The target was a bacterial YdhG-like domain-containing protein.

Target sequence: MHSKPKTVDDYISNFEPEVQTKLKAIREIVLEEAPKASECISYEMPTYKLRGNLVHFGAFKKHIGLYPTPGGISEFAQELAMYTGAKGSVQFPLDEDLPLDLIRRIVRFRVAQANDDTGG

Starting antibody Fv, numbered sequentially along each chain: VH: QVQLQESGPGLVKPSQTLSLTCSFSGFSITDELYGSGWIRQPSGKGLEWLAHISGQGNTYYNPSLKSRLTISKDTSKNQVSLKITSVTAADTAVYFCARIKIPTISFDSWGQGTLVTVSS VL: DIQMTQSTSSLSASVGDRVTITCRASQSIGYDLNWYQQKPGKAVKLLIYWILILQSGVPSRFSGSGSGTDYTLTISSLQQEDFATYFCQQGEDEPITFGQGTKLEIK

Every structure and binding outcome here was computed, not measured.

## Design 1: light-chain D32N

Light-chain Asp32, in CDR-L1, hydrogen-bonded to target Asn53. When D32N was introduced, the predicted complex was about as tight as before. The amide kept the bond, suggesting that this contact needed a polar partner but no charge. The starting Fv remained the template, the best design so far.

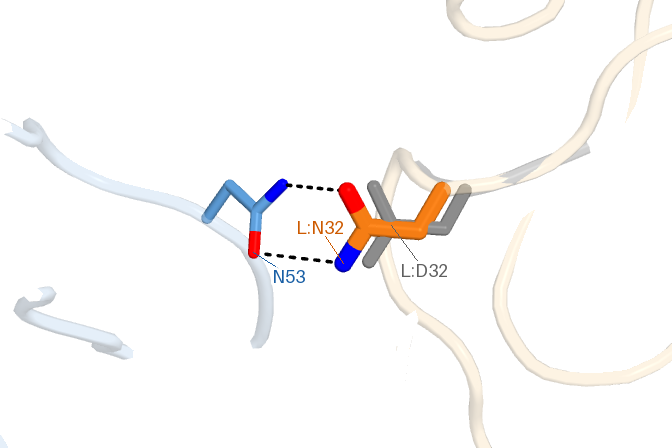
Light-chain D32N near target Asn53, with the old side chain gray, the new one orange and the target blue. In every panel, a dashed line is a polar contact in that particular model; the text follows the consensus of the predictions, so the two can differ.

## Design 2: light-chain Y49D

Light-chain Tyr49, a framework residue just before CDR-L2, had no consistent contact with the target. Given Y49D, predicted binding rose, and this design became the template. Aspartate made no lasting contact either, but nearby light-chain Leu52 now rested against target Pro70. The benefit may have been indirect, with the smaller residue letting the loop settle differently.

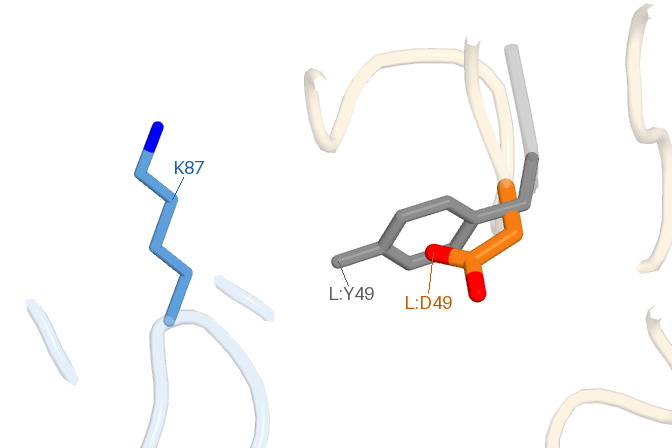
Light-chain Y49D, shown with target Lys87.

## Design 3: light-chain I53V

Light-chain Ile53, in CDR-L2, lay against target Pro70 and Lys87. The prediction flagged I53V as possibly neutral for affinity, and the template stayed. Valine reached both partners, so the extra carbon of isoleucine seemed dispensable, although light-chain Trp50 lost its contact with target His56.

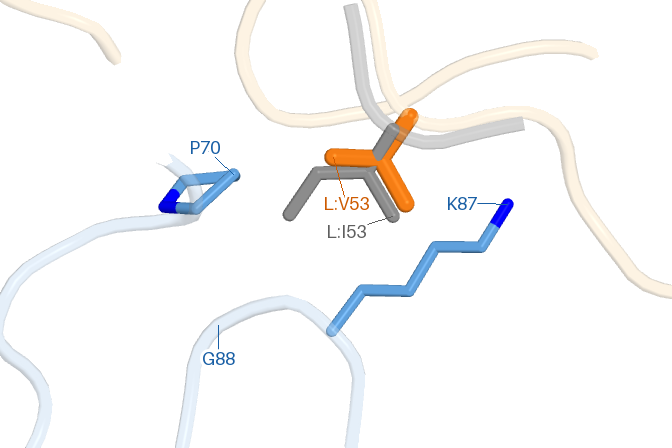
Light-chain I53V with target Pro70, Lys87 and Gly88.

## Design 4: heavy-chain T59P

Heavy-chain Thr59, in CDR-H2, hydrogen-bonded to target Lys4 through its own backbone. Carrying T59P, the antibody was predicted to bind like the template, which was retained. The bond survived, probably because proline still offers a backbone carbonyl.

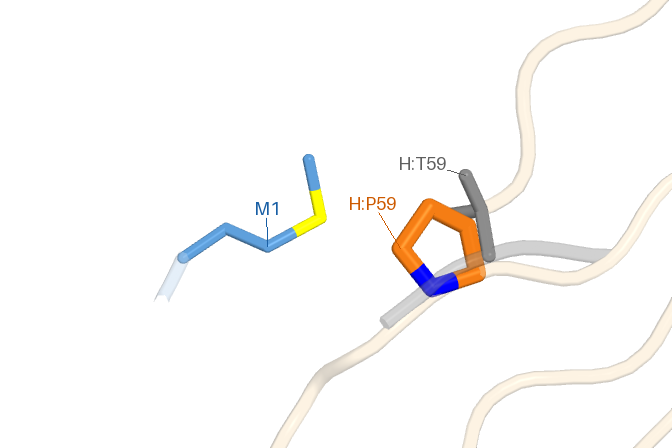
Heavy-chain T59P, shown with target Met1.

## Design 5: heavy-chain Y60D

Heavy-chain Tyr60, in CDR-H2, packed against target Lys4, Tyr43 and Glu44 and hydrogen-bonded to that glutamate. When Y60D was modeled, the complex was destabilized, and the mutation was dropped. Aspartate formed a salt bridge with target Lys4 but gave up the ring's packing and the hydrogen bond. The ion pair apparently could not repay those losses, and a negative charge near target Glu44 may have added repulsion.

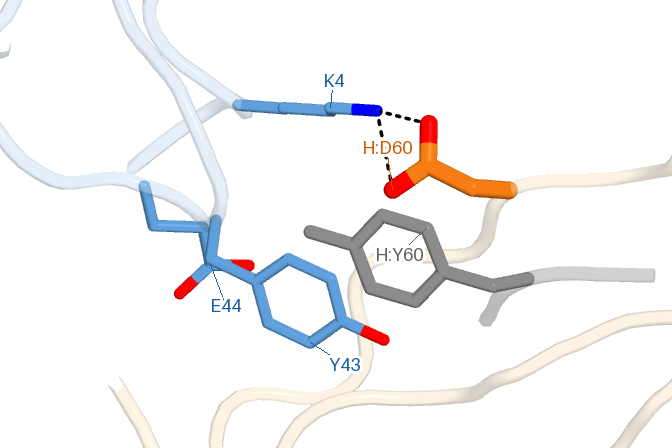
Heavy-chain Y60D with target Lys4, Tyr43 and Glu44.

## Design 6: light-chain L52Y

Light-chain Leu52, in CDR-L2, leaned on target Pro70. By the prediction, L52Y was likely a setback, so leucine stayed. Tyrosine touched the same proline, leaving the loss unexplained by the contacts.

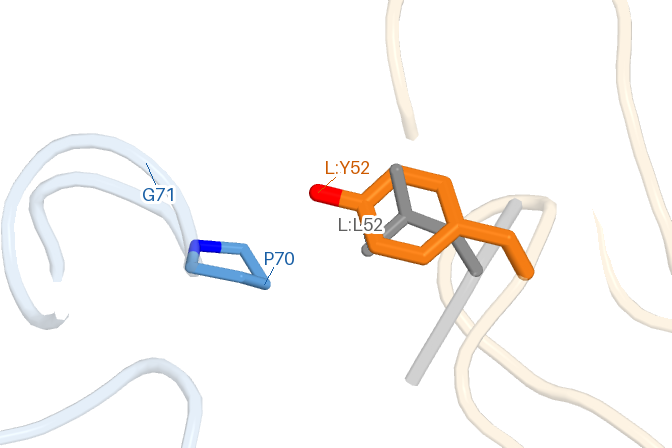
Light-chain L52Y with target Pro70 and Gly71.

## Design 7: heavy-chain N58R

Heavy-chain Asn58, in CDR-H2, sat against target Lys4 and Glu44, hydrogen-bonding to the latter and to the backbone of target His2. When N58R was introduced, the predicted complex was far weaker, and the template stood. No reliable binding pose emerged, so there were no new contacts to read. Arginine can pair with glutamate, but it may have been too long for a site that accommodated a compact amide.

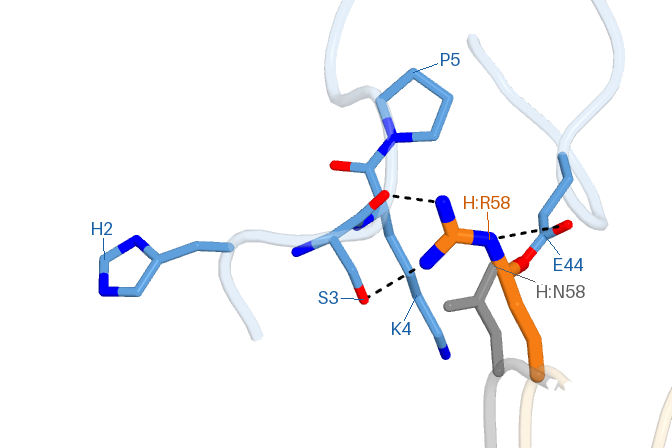
Heavy-chain N58R with target His2, Ser3, Lys4, Pro5 and Glu44.

## Design 8: heavy-chain H52I

Heavy-chain His52, in CDR-H2, rested on target Tyr43. With H52I, predicted binding rose, and the mutation joined light-chain Y49D in the template. Isoleucine only grazed the tyrosine, so direct contact did not explain the gain. Perhaps a nonpolar side chain was cheaper to bury than histidine.

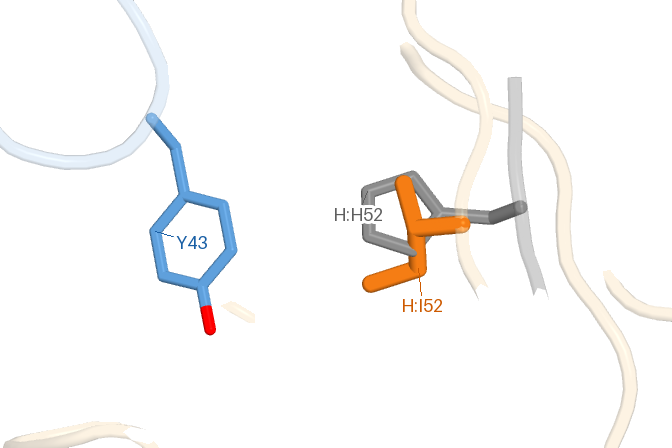
Heavy-chain H52I with target Tyr43.

## Design 9: light-chain I53V on the new template

Light-chain Ile53 still contacted target Pro70 and Lys87. I53V was again flagged as making little difference to predicted affinity and was not adopted. Valine preserved both contacts, while heavy-chain Tyr60 lost its hydrogen bond to target Glu44 at no evident cost. That hinted that the tyrosine's packing mattered more than this bond.

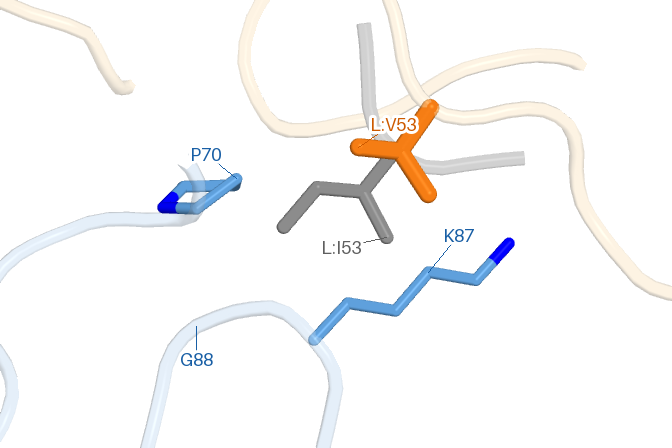
Light-chain I53V alongside target Pro70, Lys87 and Gly88.

## Design 10: light-chain I96Y

Light-chain Ile96, in CDR-L3, also touched target Tyr43. Carrying I96Y, the antibody was expected to bind much like the template, so isoleucine was kept. The new ring held the same partner, and light-chain Trp50 picked up target Tyr67. The position seemed to accept either aliphatic or aromatic packing.

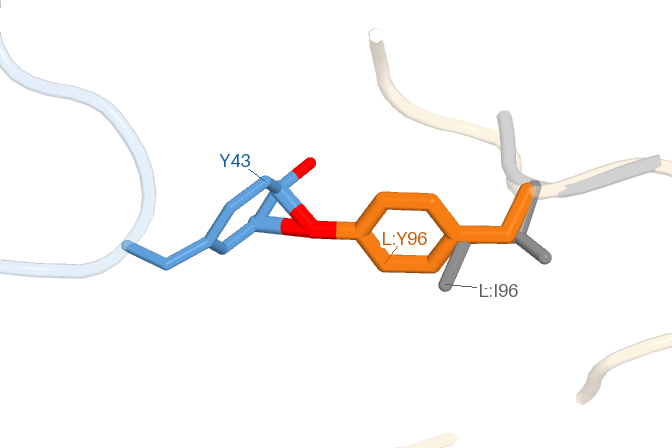
Light-chain I96Y with target Tyr43.

## Design 11: heavy-chain S54Y + P103V + light-chain Y31H

Heavy-chain Ser54, in CDR-H2, hydrogen-bonded to target Glu44. Heavy-chain Pro103, in CDR-H3, nestled against target strand residues Met45, His56 and Tyr67, and light-chain Tyr31, in CDR-L1, met target Thr69.

When the three mutations were modeled together, the complex was severely destabilized, and none was kept. The antibody could not be placed with confidence. Crowding from the new tyrosine or loss of proline's constraint on the loop were plausible causes, but no single mutation could be blamed.

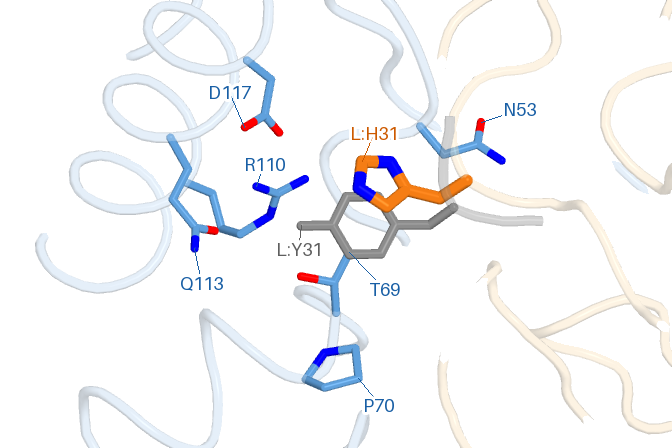
Light-chain Y31H with target residues including Asn53, Thr69 and Pro70.

## Design 12: heavy-chain S54T + Y60H + light-chain I53N

Heavy-chain Ser54 and Tyr60 both hydrogen-bonded to target Glu44, with the tyrosine also packed against target Lys4, Tyr43 and Glu44. Light-chain Ile53 spanned target Pro70 and Lys87. The combination was likely a step back in predicted binding, and the template was unchanged.

Heavy-chain Thr54 lost its bond and merely brushed target Tyr43 and Glu44. Heavy-chain His60 still bonded to that glutamate but packed only against target Tyr43, and light-chain Asn53 kept only target Pro70. Elsewhere, heavy-chain Ile52 settled onto target Tyr43, and light-chain Tyr31 touched target Asn53 and hydrogen-bonded to target His56. The combined losses apparently outweighed these gains.

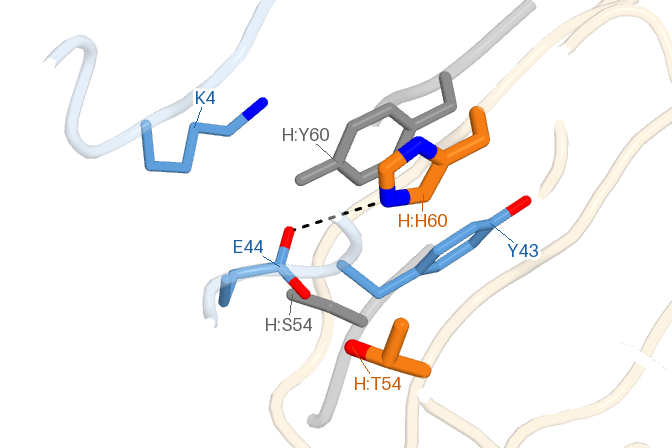
Heavy-chain S54T + Y60H with target Lys4, Tyr43 and Glu44.

## Design 13: heavy-chain T59P + light-chain I53V + E92A

Light-chain Glu92, in CDR-L3, held target Lys49 through a salt bridge and a backbone hydrogen bond. The backbone of heavy-chain Thr59 bonded to target Lys4, and light-chain Ile53 lay against target Pro70 and Lys87. When all three mutations were introduced, the predicted complex was tighter, and this design became the template.

Light-chain Ala92 gave up the salt bridge but kept the backbone bond, while the proline and valine retained their predecessors' contacts. Heavy-chain Tyr60 gained a hydrogen bond to the backbone of target Glu44. T59P and I53V had each been neutral on earlier templates, but E92A was never tested alone, so the credit belonged to the set. The salt bridge seemed expendable, perhaps because stripping water from the charges offset their attraction.

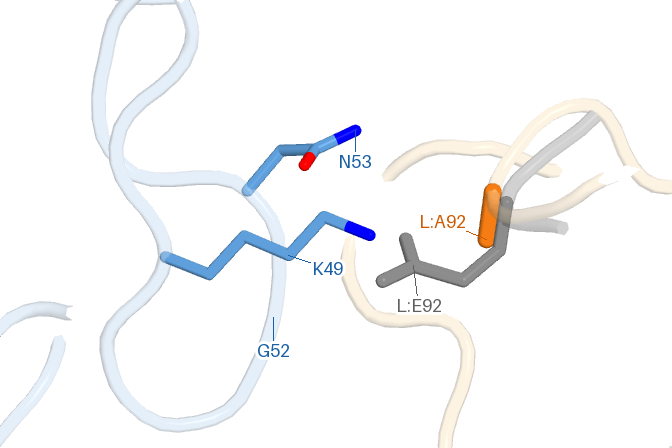
Light-chain E92A with target Lys49, Gly52 and Asn53.

## Design 14: light-chain D32G + V53I + A92D

Light-chain Asp32 touched and hydrogen-bonded to target Asn53, light-chain Val53 contacted target Pro70 and Lys87, and the backbone of light-chain Ala92 bonded to target Lys49. Given these mutations, predicted binding stayed level, and they were not carried forward.

Glycine scarcely reached target Asn53, but light-chain Asp92 bonded to that residue's backbone, touched target Gly52 and kept the bond to target Lys49. Isoleucine matched valine's contacts. Light-chain Ser28 gained a bond to the backbone of target Arg51 and light-chain Trp50 met target His56, while heavy-chain Tyr60 lost its bond to the backbone of target Glu44. Gains and losses may have canceled.

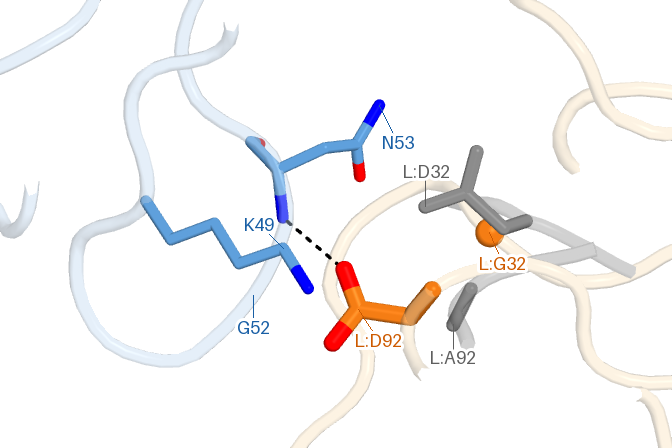
Light-chain D32G + A92D with target Lys49, Gly52 and Asn53.

## What the predictions favored

Design 13 was the best overall, with a confidently modeled interface and far better predicted binding than the start. It carried heavy-chain H52I + T59P and light-chain Y49D + I53V + E92A.

Final sequence: VH: QVQLQESGPGLVKPSQTLSLTCSFSGFSITDELYGSGWIRQPSGKGLEWLAIISGQGNPYYNPSLKSRLTISKDTSKNQVSLKITSVTAADTAVYFCARIKIPTISFDSWGQGTLVTVSS VL: DIQMTQSTSSLSASVGDRVTITCRASQSIGYDLNWYQQKPGKAVKLLIDWILVLQSGVPSRFSGSGSGTDYTLTISSLQQEDFATYFCQQGADEPITFGQGTKLEIK

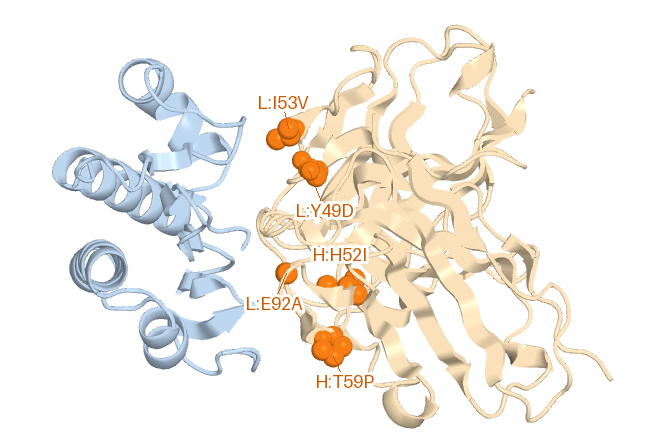
The whole final complex, with the target pale blue, the antibody pale orange and side chains that differ from the start as orange spheres.

Around target Lys4, Tyr43 and Glu44, the predictions favored compact hydrogen-bonding residues, heavy-chain Ser54 and Asn58, together with the aromatic heavy-chain Tyr60. Target Tyr43 suited nonpolar neighbors such as heavy-chain Ile52 and Ile105 and light-chain Ile96. Near target Pro70, they favored leucine at light-chain position 52 and valine or isoleucine at 53, with aspartate preferred to tyrosine at 49. Heavy-chain position 59 and light-chain position 92 bonded through their backbones and tolerated different side chains.

The interface also rested on heavy-chain Glu32 and Leu33 against target Phe60, heavy-chain Pro103 against the target's strands, and light-chain Tyr31 and Trp50 over target Thr69 and Pro70, though none was mutated alone. The predictions argued against arginine at heavy-chain 58, aspartate at heavy-chain 60 and tyrosine at light-chain 52. Enlarging heavy-chain Ser54 also looked risky, though that evidence came only from combinations.